Stepwise mutation of a minibinder against the TrpR-like protein YerC/YecD

The target is the bacterial TrpR-like protein YerC/YecD: MAESVTEPRVGGPEDVMALCEALLTLRDGEEMRRFLRDLTTPGEMQALAERWRVARLLAEGEKSYREISADTGVSTTTVTRVARFLTQEEHQGYRLVLDRLKEQG

The starting minibinder is: GPEEDFDDLSDEEQLDMMKQIAGSLLKKVKRSGDNKKNIKKLKRMIANVEDFAEEASPEIAPIYRDMIRTLKKTLRAVEAQ

This is the structural model for those sequences.
Amino acid sequence: MAESVTEPRVGGPEDVMALCEALLTLRDGEEMRRFLRDLTTPGEMQALAERWRVARLLAEGEKSYREISADTGVSTTTVTRVARFLTQEEHQGYRLVLDRLKEQG
Amino acid sequence: GPEEDFDDLSDEEQLDMMKQIAGSLLKKVKRSGDNKKNIKKLKRMIANVEDFAEEASPEIAPIYRDMIRTLKKTLRAVEAQ
Repeated sequence: MAESVTEPRVGGPEDVMALCEALLTLRDGEEMRRFLRDLTTPGEMQALAERWRVARLLAEGEKSYREISADTGVSTTTVTRVARFLTQEEHQGYRLVLDRLKEQG
Repeated sequence: GPEEDFDDLSDEEQLDMMKQIAGSLLKKVKRSGDNKKNIKKLKRMIANVEDFAEEASPEIAPIYRDMIRTLKKTLRAVEAQ
């Protein structure tokens, strides 16, 4: 009997939460860098870092999307996607982290 | 690979994202009395939408221009407060 009839797809919400719980065990940036390096290809890691840099530039509020694109080499489409996530009330993950880093510094 | 391009949004998909961003801004402006911040954000959004309108297709460009008119009307209302 196949007991996987109700089994969720690999990479679905349950697996995403398990990944989040793993991330919460990491103690500092060096451990985080090592784990993320193992999880990603160099291109994937670069894309994540670029999106975070774009989010930080958007939050500063000093540059247009076109200026951010020129400064980073990231397309205006990607800048717009990050801007959507930064401004949408439902997502707020970028804002959450930005606010916490501001409190630390 | 040739298909790792997050830049390949259709004009309509790009328009949808800009509508969402502008809509969120307009809602926040209605709720917030911080006129200096609101004016700065509105001016910046207008500039961003103008940039996309310049490159948009003949079918899409008028929709961006309507967005610009709405944003400018809101900007004028905030500036008058």

All structures and outcomes described here are computed predictions, and none has been tested by experiment.

The first candidate mutates binder Ile21 to Ser and Asp51 to Ser, and it greatly underperforms the starting design in silico. Ile21, in the first helix, rests against target Ala83 and Arg84, while Asp51, in the second, forms a salt bridge with target Arg66. Serine offers neither the nonpolar bulk nor the charge, and either loss could explain why no reliable complex is predicted.

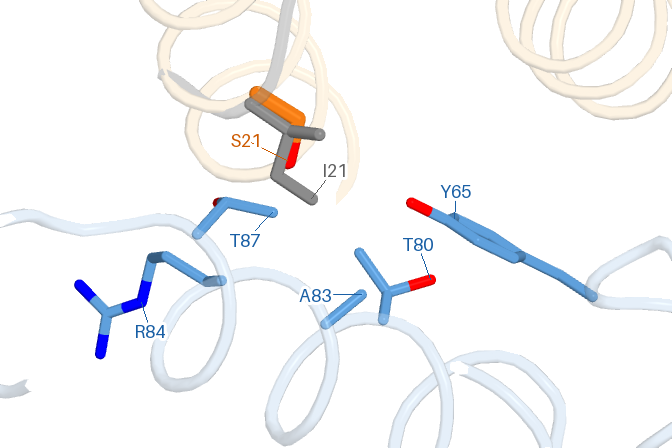
Binder Ile21 to Ser is overlaid on the earlier pose near target Ala83 and Arg84, with the old side chain gray, the new one orange and target residues blue. These views use one predicted model apiece and draw its polar contacts as dashes; the text goes by what most predictions agree on, which may be fewer bonds.

With Leu9 to Met and Met17 to Asp, the next candidate outperforms the starting design in silico. Met9, in the binder's N-terminal loop, keeps leucine's contacts with target Thr77 and Arg81. In the first helix, Asp17 gives up methionine's contact with target Thr80 but forms salt bridges to both Arg81 and Arg84. This charge pairing is the likelier source of the gain, although binder Glu54 loses its bridge to target Arg66. Both mutations are kept in the working design.

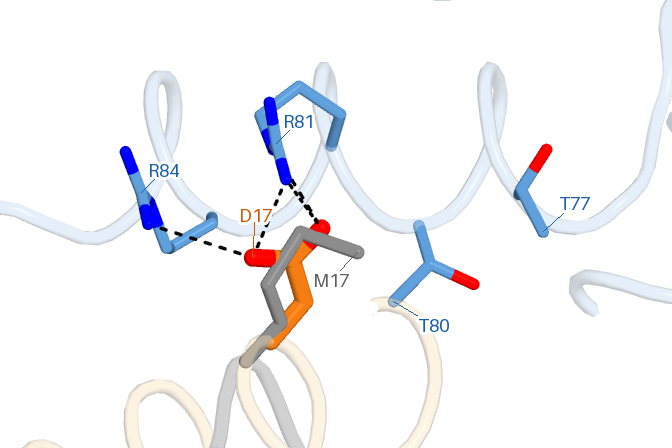
Met17 to Asp is shown with target Thr80, Arg81 and Arg84.

Asp17 to Glu with Phe52 to Gln underperforms the working design by a wide margin and yields no dependable pose. Glutamate keeps the charge but may carry it too far for the two target arginines. Glutamine removes a second-helix ring that lies against target Tyr65, Arg66 and Thr76.

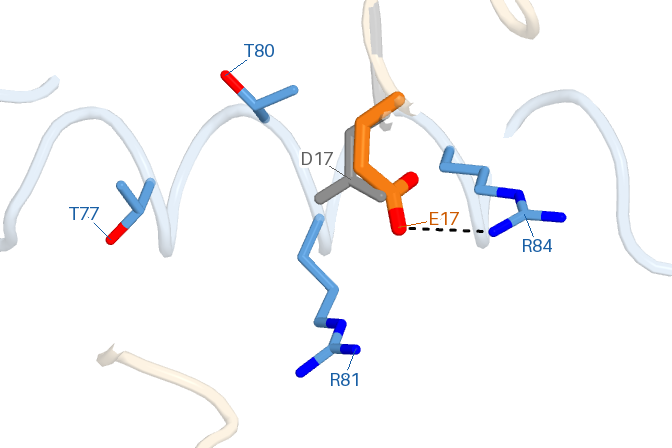
Asp17 to Glu is shown with target Arg81 and Arg84.

A candidate combining Met9 to His, Gln20 to Ser, Ile21 to Asp and Phe52 to Tyr also underperforms heavily, and its placement is uncertain. Aspartate would put a charge where Ile21 meets target Tyr65, Ala83 and Arg84, and serine is probably too short for Gln20's hydrogen bond to target Gln88. The other two mutations may also contribute.

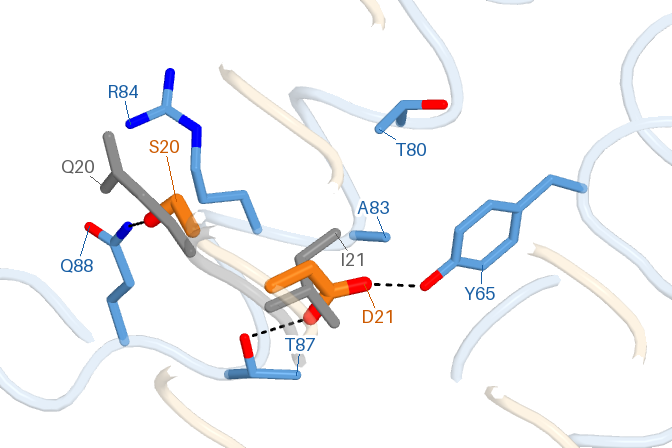
Ile21 to Asp and Gln20 to Ser appear beside target Tyr65, Ala83, Arg84 and Gln88.

Pairing Asp17 to Glu with Asn48 to Phe gives a candidate that strongly underperforms in silico. Asn48, in the second helix, sits against target Ser64 and Tyr65 and hydrogen bonds to the Tyr65 backbone, which a phenyl ring cannot do. The model finds no convincing pose, so the two effects cannot be separated.

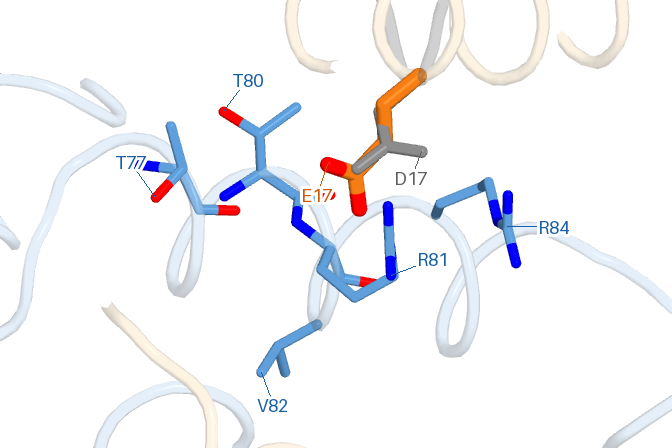
Asp17 to Glu is overlaid on the earlier pose near target Arg81 and Arg84.

Gln20 to Arg, Asn48 to Val, Phe52 to Trp and Glu55 to Asp together underperform severely, leaving the complex unresolved. Arginine would bring positive charge beside target Arg84, valine cannot make Asn48's hydrogen bond, and tryptophan may crowd target Tyr65 and Thr76. Glu55 only grazes target Arg66, so its shortening seems less important.

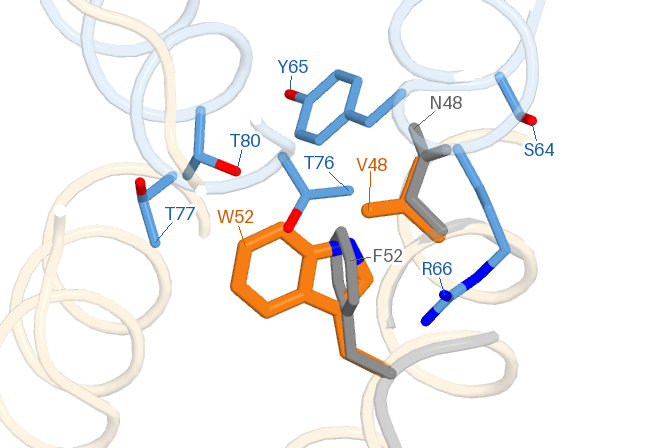
Phe52 to Trp and Asn48 to Val are overlaid on the earlier pose near target Ser64, Tyr65 and Thr76.

The candidate carrying Ser10 to Thr, Asp17 to Glu, Ser24 to Lys and Glu55 to Ile underperforms by far and lacks a reliable pose. Of the replaced residues, only Asp17 is firmly engaged with the target. Glu17 has now appeared in three heavy losses, which casts suspicion on its extra length, although it is never tested alone.

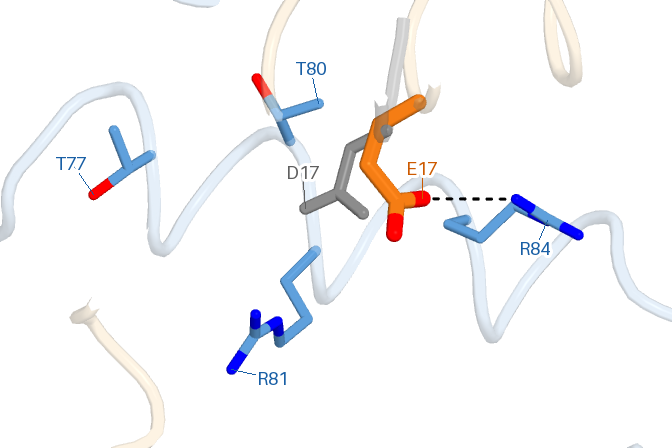
Asp17 to Glu is drawn with target Thr77, Thr80, Arg81 and Arg84.

When Met9 to Arg, Ile21 to Tyr, Asp51 to Tyr and Phe52 to Gln are combined, the candidate underperforms sharply, with no credible docking. Arg9 may be repelled by target Arg81, Tyr21 may be too large for the space by target Ala83, and position 52 again loses its ring.

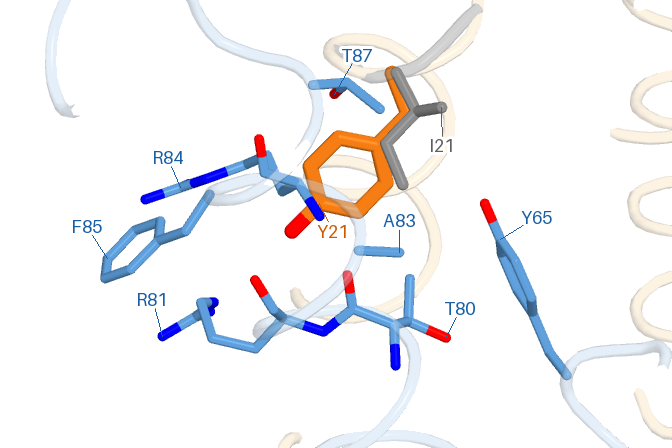
Ile21 to Tyr is overlaid on the earlier pose near target Tyr65, Ala83 and Arg84.

Asp17 to Asn with Asn48 to Arg greatly underperforms in silico, and the binder cannot be placed with confidence. Asparagine has aspartate's shape but cannot form salt bridges to target Arg81 and Arg84. Uncharged Met17 did support a complex, however, so the long Arg48, replacing a compact partner for the target's Tyr65 backbone, may matter as much.

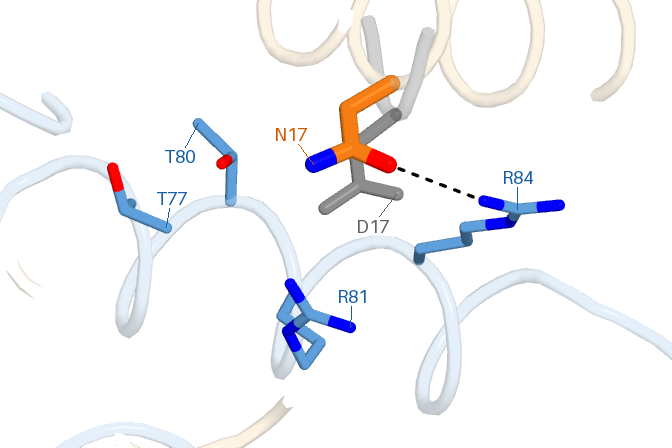
Asp17 to Asn is shown with target Arg81 and Arg84.

Another candidate mutates Met9 to Gln, Gln14 to Tyr, Ile21 to Val and Asp51 to Tyr, and it badly underperforms the working design. Gln14, in the first helix, touches target Thr77 and hydrogen bonds to Thr80, where a rigid ring may fit poorly. Positions 9 and 21 also lose nonpolar surface. No trustworthy pose emerges to distinguish these causes.

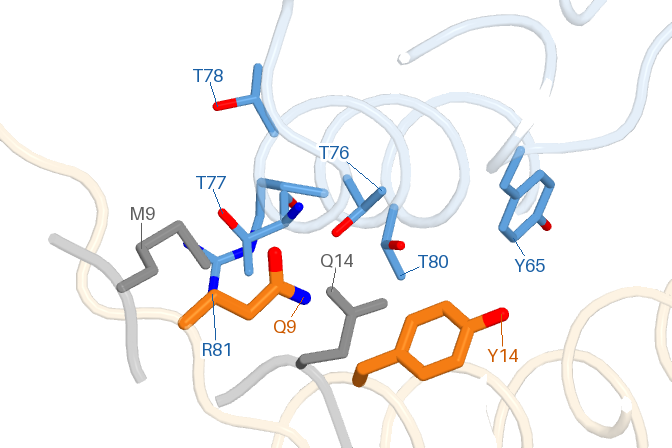
Gln14 to Tyr and Met9 to Gln are overlaid on the earlier pose near target Thr77, Thr80 and Arg81.

Gln14 to Ser, Met18 to Tyr, Asn48 to Phe and Glu55 to Tyr together underperform by a large margin, again without a settled pose. Met18 lies against target Tyr65 and Thr80, so rings at both 18 and 48 could overfill the space around Tyr65. Ser14 may also fall short of Thr80.

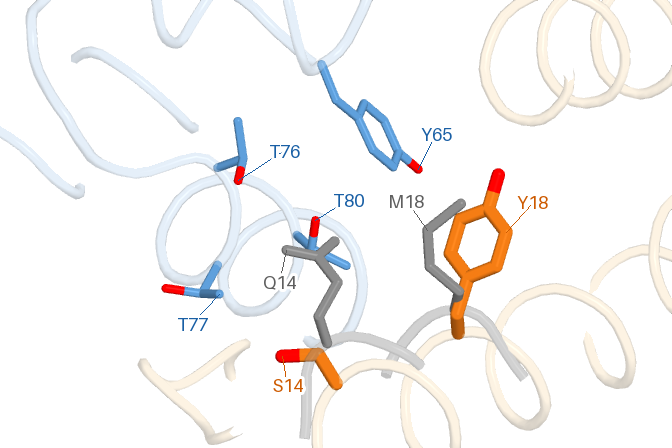
Met18 to Tyr and Gln14 to Ser are overlaid on the earlier pose near target Tyr65 and Thr80.

A candidate with Asp5 to Ser and Phe6 to Tyr greatly outperforms the working design in silico. Neither loop residue holds a steady contact in the preceding model. Tyr6 now nestles among target Arg51, Thr78, Arg81, Val82 and Phe85 and hydrogen bonds to Tyr94, while the Ser5 backbone bonds to target Arg81. Binder Glu4 also gains a salt bridge to target Arg84. The added hydroxyl plausibly anchors the ring and with it the loop, though serine may help. Both mutations are carried forward.

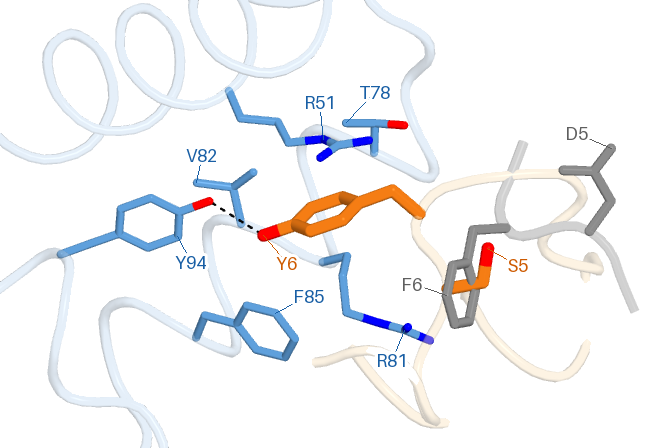
Phe6 to Tyr and Asp5 to Ser are shown in the new pose, with the old binder overlaid, among target Arg51, Arg81, Phe85 and Tyr94.

Tyr6 to Trp with Asp51 to Asn underperforms this new working design by far, and no reliable complex remains. Tryptophan is larger and lacks the hydroxyl that reaches target Tyr94. Asp51 makes a backbone hydrogen bond to target Arg66 here, which asparagine could retain, but the favorable charge nearby is lost.

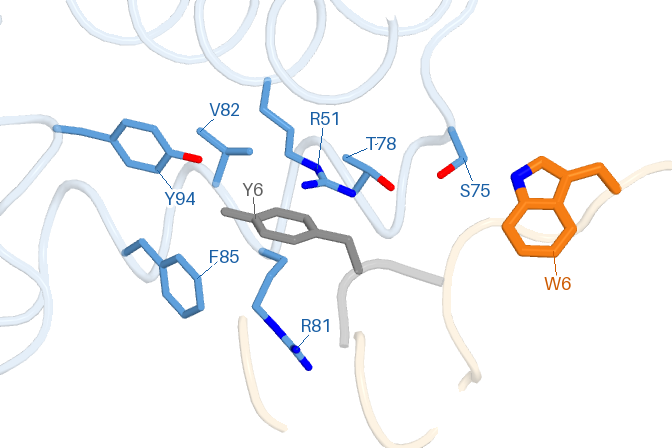
Tyr6 to Trp is overlaid on the earlier pose near target Arg51, Phe85 and Tyr94.

The combination of Glu3 to Gly, Gly23 to Ala, Ser24 to Ala and Arg44 to Ile outperforms in silico. Flexible Gly3 makes backbone hydrogen bonds to target Arg81 and Arg84, where Glu3 had no steady partner. Ile44, in the second helix, trades arginine's bonds to the backbone of target Gly61 and Glu62 for packing against Glu62. The alanines make no lasting contact but may stabilize the first helix. Binder Lys40 and Asp51 gain salt bridges to target Glu62 and Arg66, respectively, while Glu4 loses its bridge and lies near the like-charged target Glu90. All four mutations enter the working design, with their separate contributions unknown.

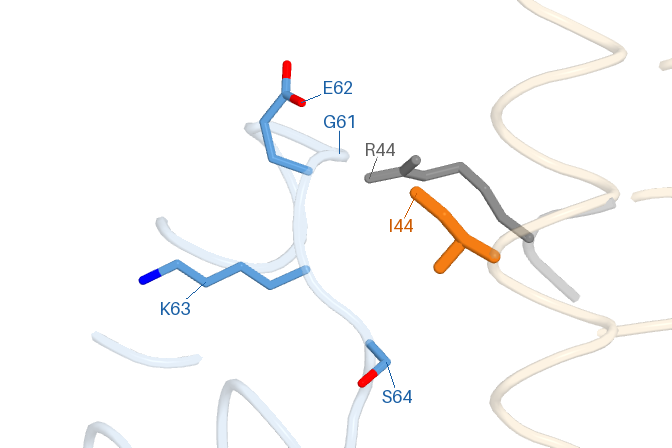
Arg44 to Ile is shown with target Gly61 and Glu62.

With Gly3 to Asn, Glu4 to Lys, Tyr6 to Phe and Ile44 to Asp, the candidate underperforms heavily. Binder positions 3, 4 and 5 lose their hydrogen bonds to the target. Phe6 still touches target Arg51, Thr78 and Arg81 but no longer Val82, Phe85 or Tyr94, consistent with an anchoring role for the hydroxyl. Asp44 may be repelled by target Glu62, whose bridge to binder Lys40 disappears.

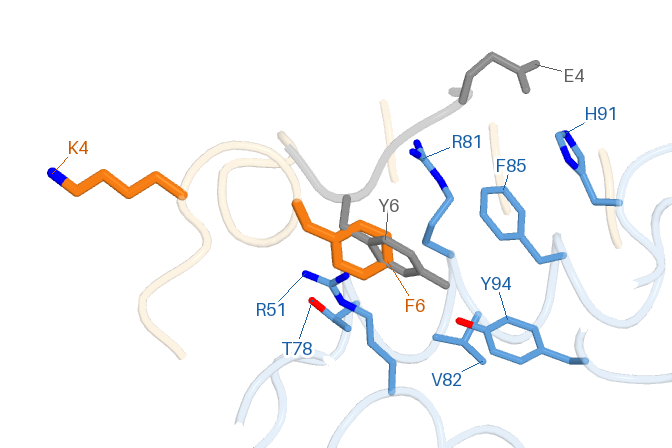
Tyr6 to Phe and Glu4 to Lys appear with target Arg51, Phe85, His91 and Tyr94.

Lys30 to Ala with Ala47 to Gln performs about level with the working design in silico. Position 30 stays clear of the target and Gln47 only brushes target Ser64, so both appear peripheral. Neither mutation is kept.

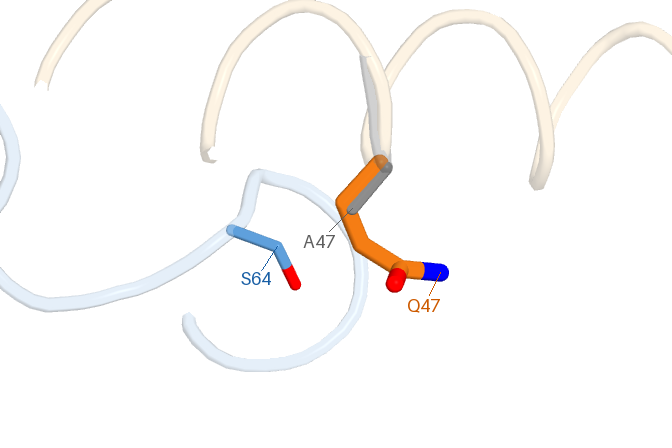
Ala47 to Gln is shown beside target Ser64.

Tyr6 to Trp, Met9 to Pro, Gln14 to Val and Lys73 to Arg together underperform the working design. A complex is still predicted, so tryptophan alone need not prevent docking. Trp6 keeps target Arg51, Arg81 and Phe85 but loses Thr78, Val82 and the bond to Tyr94. Pro9 also loses target Thr78, and binder Gly3 no longer bonds to target Arg84. Val14 retains target Thr77, and position 73 remains out of contact. A less well seated loop is the likely cause.

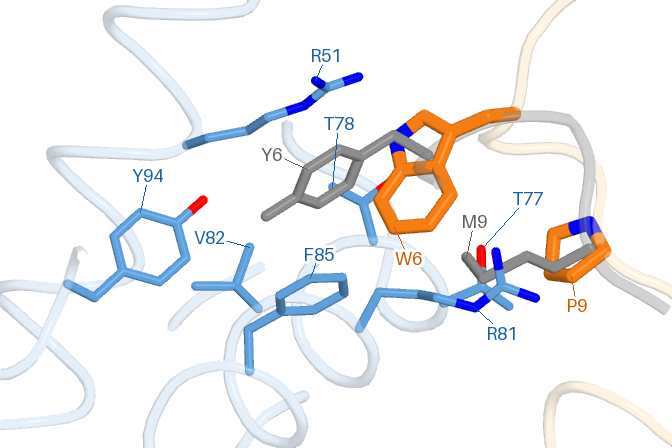
Tyr6 to Trp and Met9 to Pro are shown with target Thr78, Arg81, Val82 and Tyr94.

The best design overall is the candidate that introduces Gly3, Ala23, Ala24 and Ile44 while retaining Ser5, Tyr6, Met9 and Asp17. It greatly outperforms the starting design in silico and has a confidently predicted interface.

Its sequence is: GPGESYDDMSDEEQLDDMKQIAAALLKKVKRSGDNKKNIKKLKIMIANVEDFAEEASPEIAPIYRDMIRTLKKTLRAVEAQ

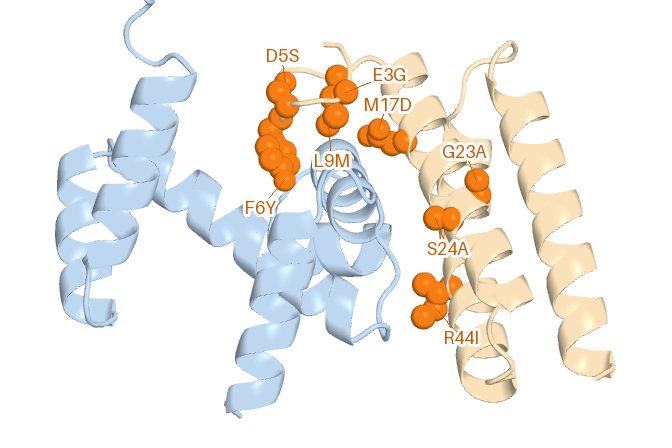
The final complex is shown with the target pale blue, the binder pale orange and side chains that differ from the start as orange spheres.

For this target, the predictions favor tyrosine at binder position 6, filling the site around target Val82 and Phe85 and bonding to Tyr94. They favor small residues at 3 and 5, whose backbone engages target Arg81, and a short acid at 17 between target Arg81 and Arg84. Nonpolar Met9, Met18, Ile21 and Phe52 cover the surface around target Thr77, Thr80, Ala83 and Tyr65. Asn48 supplies a hydrogen bond to the target's Tyr65 backbone, acids at 51, 54 and 55 face target Arg66, and Lys40 and Ile44 meet target Glu62. The predictions disfavor other rings at 6, a longer acid or an amide at 17, polar replacements at 21 and 52, and added bulk around target Tyr65. Because every candidate carries several mutations, these preferences remain inferences from combined changes.